Target, a YbjN domain-containing protein from Gleimia hominis: MSDLTVTFDRVKAAAQRLKWDFDVAEGEETLIAGFEDAFVTVPFQPEVLTCVTFDPNTAVPMDQFDAVAAWANQWNTTCLYGNAYAKVNEHAGNVALVTSAGVPIHEGATDAQLDSWLLTIVGACVHACAEFRAHRQAE

Starting nanobody: QVQLQESGGGLVQPGGSLRLSCAASGSIRNTNEVGWYRQAPGKQREPVAISLSDGEIQYAEPVKGRFTISRDNAQNKVYLQMNSLKPEDTAVYYCWLGQFLIGKESWGQGTQVTVSS

The predicted pose of the binder on its target:
């Protein structure tokens, strides 16, 4: 059986097999991509494959932090995978809904597992962003 | 970590113009916010112009209408066109890149702009 250790090169190969249009943040082993207006970041670590995502077009003024946090809390009570939270962007002076999901990878993975896991964590985050976007538009 | 290098600072007379440039060692597309800050002697560093992820641009009130930020994502460069310069624009100008989702930021070394007769 081949070495199933997950490396950043193998994560990049998985994104290529999925035909994603992505960039690499040099020196940080991080994939950067856009899906359905959401900005997706996949920082690599040896123990966990993680997706962190937001839709910048849904950011709100600072005085709406509690509303975003309340939406995120309600979302988290019903979603099966991943989480959402309100995060202040101090430089932009606004609040974003951020979503994240991860998969432990310490024990290794096949290429099929990597493809499925990467699609799943990004899909969960993008879906949560899309639901928040729909919520914002209905308000 | 993305490295940032500014150029284009210098001495200029009031009413003059300068164009600052910032070269980034990595991608500035999709997820990153980029901008310019400045720090005058004895003052805190303050935002000048910030290009946000959603395409919005924020300018500090004292520079609106005189300064223009732009970026060239293909060349990983950020620019600040500074027109109608005033002595109060004298400061060290810093290029900034924010990676909001992962809580990281990068700063250039700064370039001095001096507006004096």
């Amino acid at each position: 059986m081949s070495d199933l250790t997950v490396t950043f090169d193998r994560v990049k190969a998985a994104a290529q097999r999925l035909k994603w249009d992505f960039d690499v943040a040099e020196g940080e082993e991080t994939l950067i991509a856009g899906f359905e207006d959401a900005f997706v970041t996949v920082p690599f670590q040896p123990e966990v494959l993680t997706c962190v995502t937001f839709d910048p077009n849904t950011a709100v003024p600072m005085d709406q932090f509690d509303a975003v946090a309340a939406w995120a809390n309600q979302w988290n009570t019903t979603c099966l995978y991943g989480n959402a939270y309100a995060k202040v962007n101090e430089h932009a002076g606004n609040v974003a809904l951020v979503t994240s999901a991860g998969v432990p990878i310490h024990e290794g993975a096949t290429d099929a597992q990597l493809d499925s896991w990467l699609l799943t964590i990004v899909g969960a985050c993008v879906h949560a962003c899309a639901e928040f976007r729909a919520h914002r538009q209905a308000e | 970590q993305v490295q940032l290098q500014e150029s284009g600072g210098g001495l200029v007379q009031p009413g003059g113009s300068l164009r600052l440039s910032c070269a980034a060692s990595g991608s500035i597309r999709n997820t990153n916010e980029v901008g310019w800050y400045r720090q005058a002697p004895g003052k805190q560093r303050e935002p000048v112009a910030i290009s946000l992820s959603d395409g919005e641009i924020q300018y500090a009130e004292p520079v609106k209408g005189r300064f223009t930020i732009s970026r060239d994502n293909a060349q990983n460069k950020v620019y600040l066109q500074m027109n109608s310069l005033k002595p109060e624009d004298t400061a060290v100008y810093y290029c900034w890149l924010g990676q909001f989702l992962i809580g990281k930021e990068s700063w250039g070394q700064g370039t001095q702009v001096t507006v004096s007769s």

Each chain is numbered sequentially, without an antibody numbering scheme. The site lay mostly on the target's strands. The nanobody's CDR1 met acidic D23 and nonpolar I32 and F39 of the target, CDR2 lay against target P56, N57 and A92, and CDR3 covered a hydrophobic patch around target V52, F54 and V98, bordered by K87 and N89. All structures and outcomes here were predicted computationally, and none was tested by experiment.

## Mutant 1

The first mutation was N30->F in CDR1, where the asparagine only grazed target F39. Predicted affinity increased, and this mutant became the reference for the next comparison. The phenylalanine lay against target F22, D23, I32, A33 and G34, probably burying surface that the small polar residue had left open. Binder R29 also gained a salt bridge to target D21, although binder T31 lost its packing.

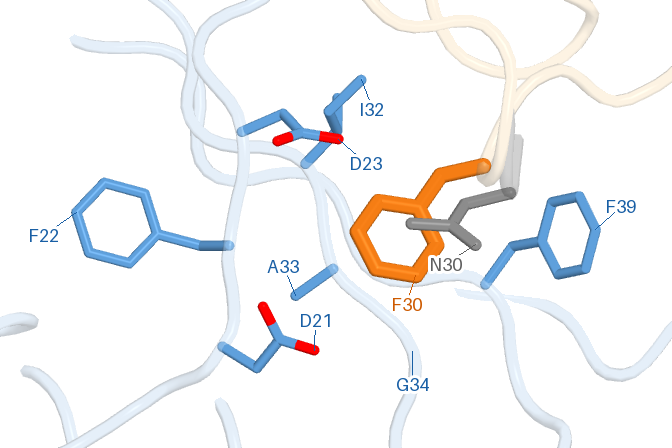
N30->F near target F22, D23, I32 and F39, with the old side chain gray, the new one orange and target residues blue. The close-ups each come from a single predicted structure, whose polar contacts are dashed; some don't hold up in repeat predictions, and the text doesn't count them.

## Mutant 2

R29->K + F100->G altered two loops. The CDR1 arginine had paired with target D21 and D23, while the CDR3 phenylalanine sat among target F54, K87, V88, N89, A96 and V98. Predicted affinity decreased sharply, and the nanobody could not be placed reliably. Lysine keeps the charge whereas glycine removes the whole ring, so the latter was the likelier cause, though neither was tested alone.

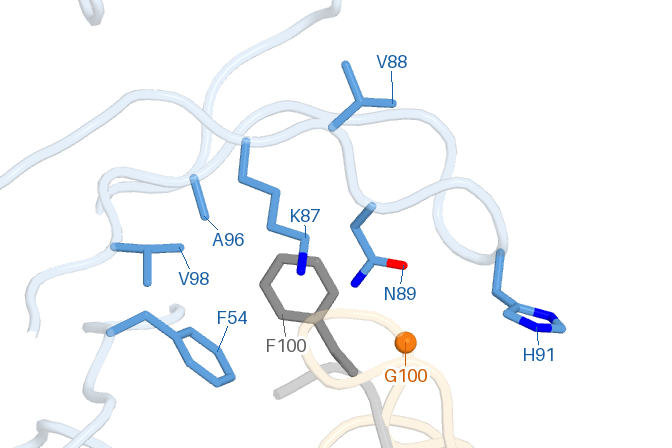
F100->G among target F54, K87, N89 and V98.

## Mutant 3

In S27->D, the CDR1 serine being replaced had hydrogen-bonded to target D23. The result was a decrease in predicted affinity. The new carboxylate sat close to that of D23, which also lost its salt bridge to binder R29, suggesting repulsion between like charges.

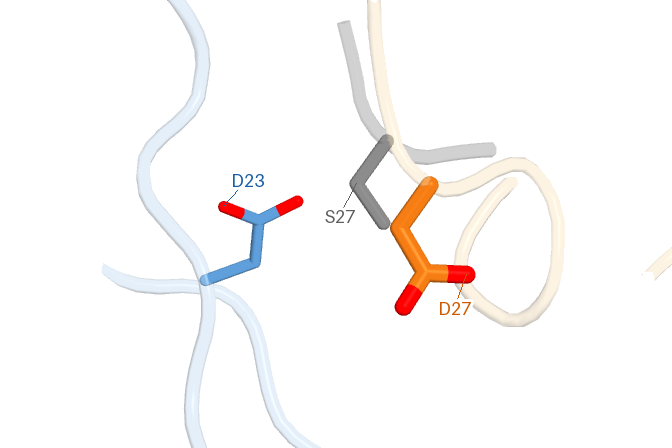
S27->D beside target D23.

## Mutant 4

E56->V changed a CDR2 residue with no lasting contact to the target. Predicted affinity increased, and the valine joined the reference. It made no consistent contact either, so the contacts did not explain the gain.

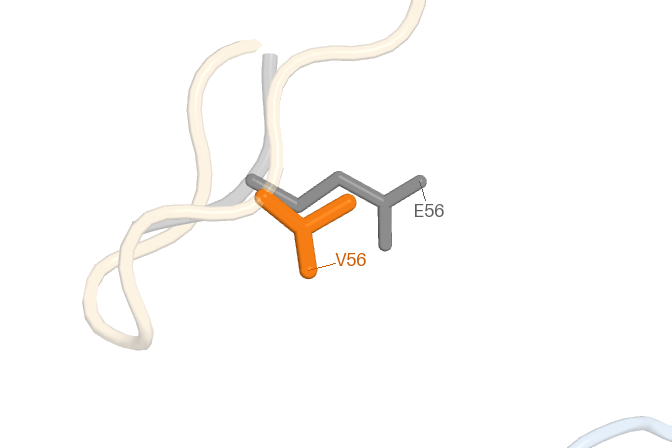
E56->V, with no target residue near enough to be drawn.

## Mutant 5

N32->Q + I102->L exchanged a CDR1 residue resting on target F54 and a CDR3 residue resting on target T41. The pair decreased predicted affinity. The glutamine added target F39, while the leucine shifted from target T41 to T30 and P43. That shift may have been costly, but the two effects could not be separated.

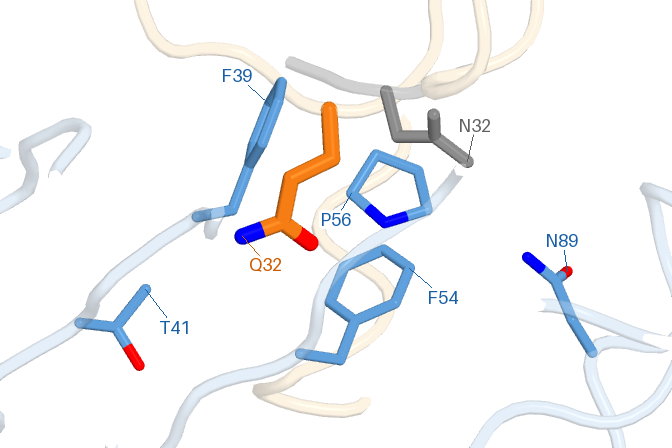
N32->Q near target F39, T41 and F54.

## Mutant 6

T31->A + N32->Q changed neighbours in CDR1, the threonine having brushed target F39 and the asparagine having touched target F54. With this pair, predicted affinity increased, and both mutations were kept. The alanine settled against target F39 and the glutamine against target I32, while binder V56 reached target P56 and N57. A smaller residue 31 may have let the loop reseat. Since N32->Q appeared in both a gain and a loss, its own contribution remained uncertain.

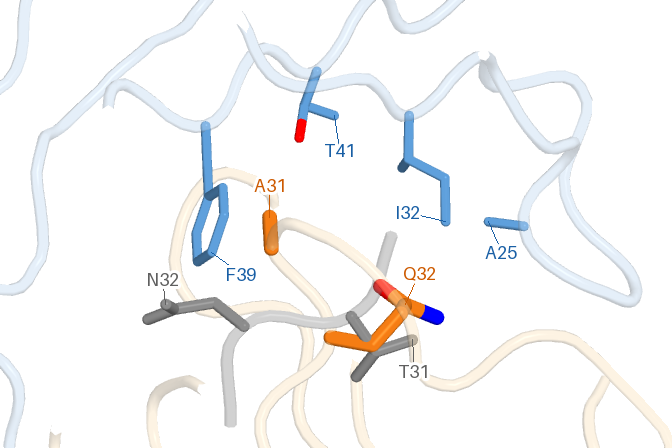
T31->A + N32->Q near target I32, F39 and T41, with the old binder superimposed on the new pose.

## Mutant 7

E33->K + S53->H + L101->P involved every CDR. The glutamate had hydrogen-bonded to target N89, the serine had touched target F39, and the leucine had covered target T41, V52, T53, F54 and V98. A large decrease in predicted affinity followed, with no dependable model of the complex. Charge reversal, added bulk or proline's backbone constraint could each have contributed.

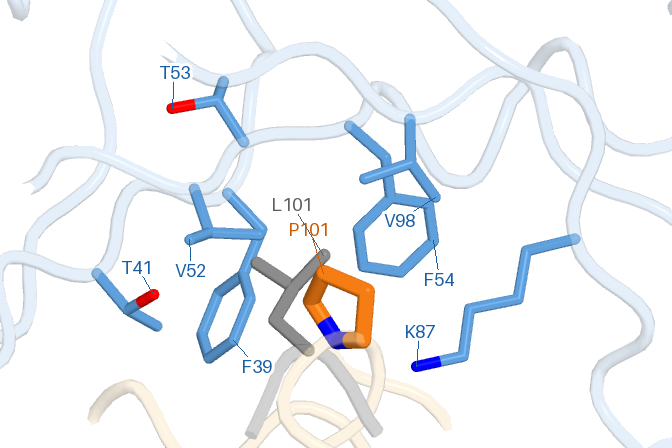
L101->P near target T41, V52, F54 and V98.

## Mutant 8

In G55->R + Q58->N + G103->D, neither glycine had held a steady contact, while the CDR2 glutamine had hydrogen-bonded to the backbone of target A92. Predicted affinity increased, and all three entered the reference. The asparagine preserved that bond, the arginine in CDR2 leaned on target N57, and the aspartate in CDR3 formed a salt bridge with target K87. These additions plausibly helped, but no single mutation could be credited.

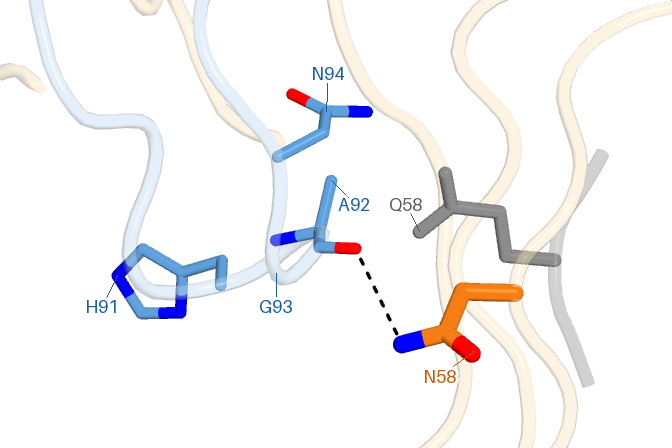
Q58->N beside target H91, A92, G93 and N94.

## Mutant 9

R29->L + S53->T + L101->H replaced the arginine paired with target D21 and D23, a serine bonded to target N57, and the leucine on the hydrophobic patch. Predicted affinity decreased greatly. Binder L29 made no stable contact, the threonine met target F39 and P56 without the bond to N57, and the histidine hydrogen-bonded to target T41. Lost salt bridges and a more polar group on the patch were both plausible causes.

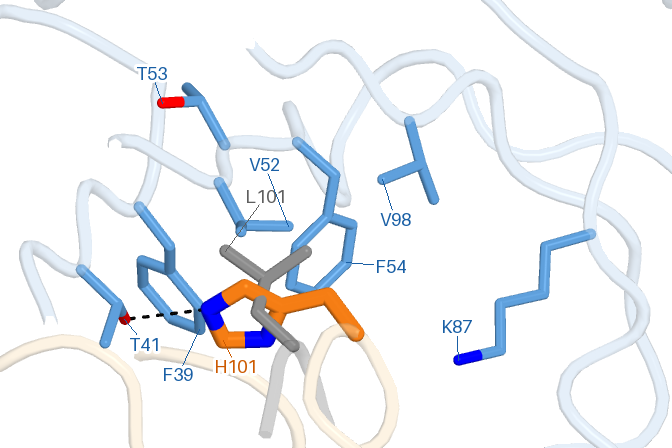
L101->H near target T41, V52, F54 and K87.

## Mutant 10

F30->L revisited the CDR1 ring, which spanned target D21 to D23 and I32 to G34. There was a steep decrease in predicted affinity. Leucine retained target F22, D23 and I32 but missed D21, A33 and G34, and binder R29 lost its bond to the backbone of target F22. Hydrophobicity alone seemed insufficient without the ring's breadth.

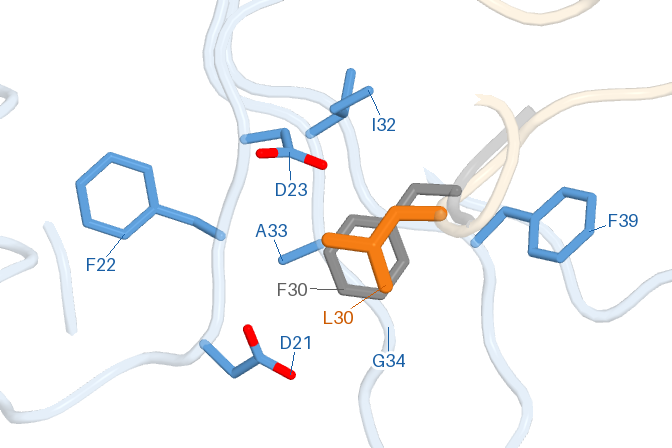
F30->L near target F22, I32, A33 and G34.

## Mutant 11

E105->M changed a CDR3 glutamate that just skimmed target H91. Predicted affinity was essentially unchanged, and the reference was retained. Methionine did rest against H91, but this peripheral contact apparently added little.

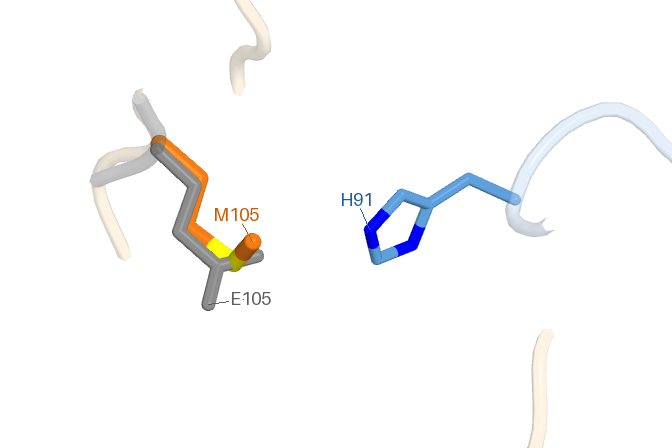
E105->M beside target H91.

## Mutant 12

F100->E replaced the ring seated between target F54, V98 and the stretch from K87 to N89. Predicted affinity decreased sharply. The glutamate formed a salt bridge with target K87, but binder D103 lost its own, and the ring's packing disappeared. The ion pair probably could not repay the loss of buried nonpolar surface.

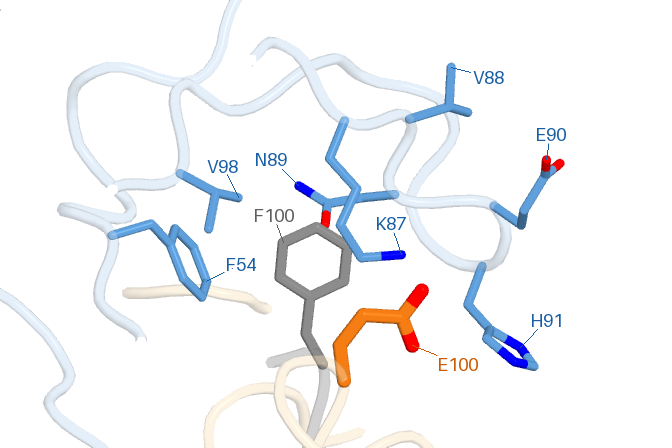
F100->E among target F54, K87, N89 and V98.

## Mutant 13

F100->L changed the same residue, which also touched target A96 and bonded through its backbone to target K87. This mutation decreased predicted affinity, though less than glutamate had. Leucine kept target F54, K87 and N89 but lost V88, A96, V98 and the hydrogen bond, suggesting that it filled the space only partly.

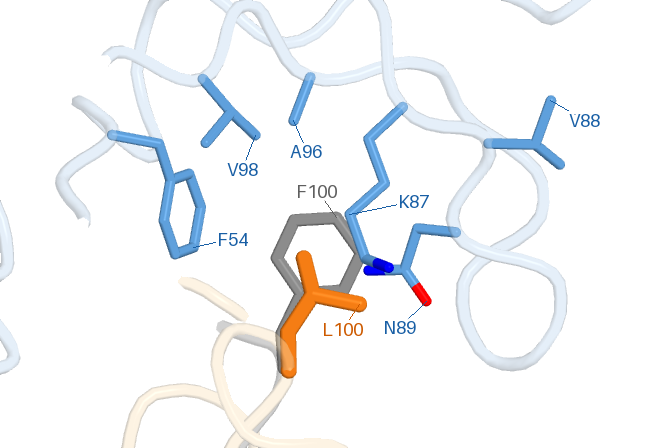
F100->L among target F54, V88, A96 and V98.

## Mutant 14

L52->V shortened a CDR2 side chain lying on target P56. Predicted affinity decreased. Valine kept that contact and added target F54, so the contacts offered no clear reason.

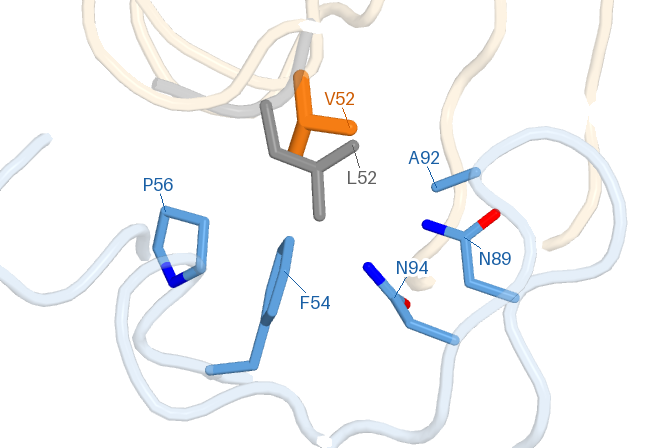
L52->V near target F54 and P56.

## Mutant 15

L101->D replaced the CDR3 leucine covering target F39, T41, V52, T53, F54 and V98. The mutant showed decreased predicted affinity. Aspartate hydrogen-bonded to target T41 and still touched V52 and F54, but lost F39, T53 and V98. Shedding water from a charge on this largely nonpolar surface probably cost more than the bond returned.

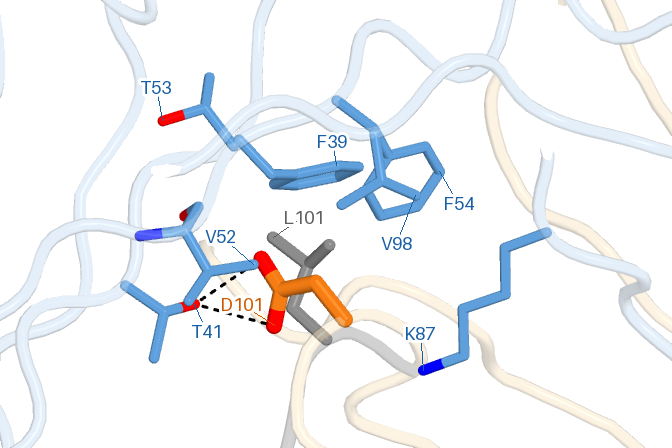
L101->D near target T41, V52, F54 and V98.

## The resulting design

Mutant 8 was the best overall: QVQLQESGGGLVQPGGSLRLSCAASGSIRFAQEVGWYRQAPGKQREPVAISLSDRVINYAEPVKGRFTISRDNAQNKVYLQMNSLKPEDTAVYYCWLGQFLIDKESWGQGTQVTVSS

It carried N30->F + T31->A + N32->Q + G55->R + E56->V + Q58->N + G103->D. Its predicted affinity was far above that of the start, and its interface was modelled with confidence.

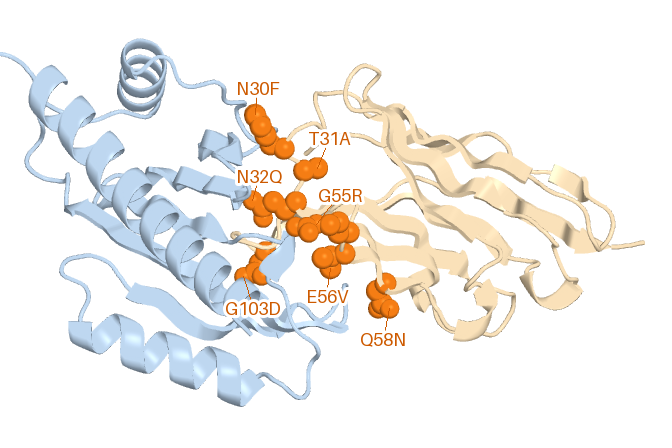
The final complex, with the target pale blue, the binder pale orange and side chains that differ from the start as orange spheres.

The predictions favored a binder with broad nonpolar anchors: phenylalanine at position 30 across target F22 and I32 to G34, and phenylalanine at 100 with leucine at 101 on the patch around target F54 and V98. Around these, they favored complementary polar groups, with binder S27 and R29 facing the target's acidic edge at D21 and D23, and binder D103 facing target K87, although R29 and D103 were only varied alongside other mutations. Leucine was preferred to valine at binder position 52. The changes to avoid were a negative charge beside target D23, smaller side chains at binder positions 30 and 100, and acidic ones at 100 or 101, even when they offered a new salt bridge or hydrogen bond.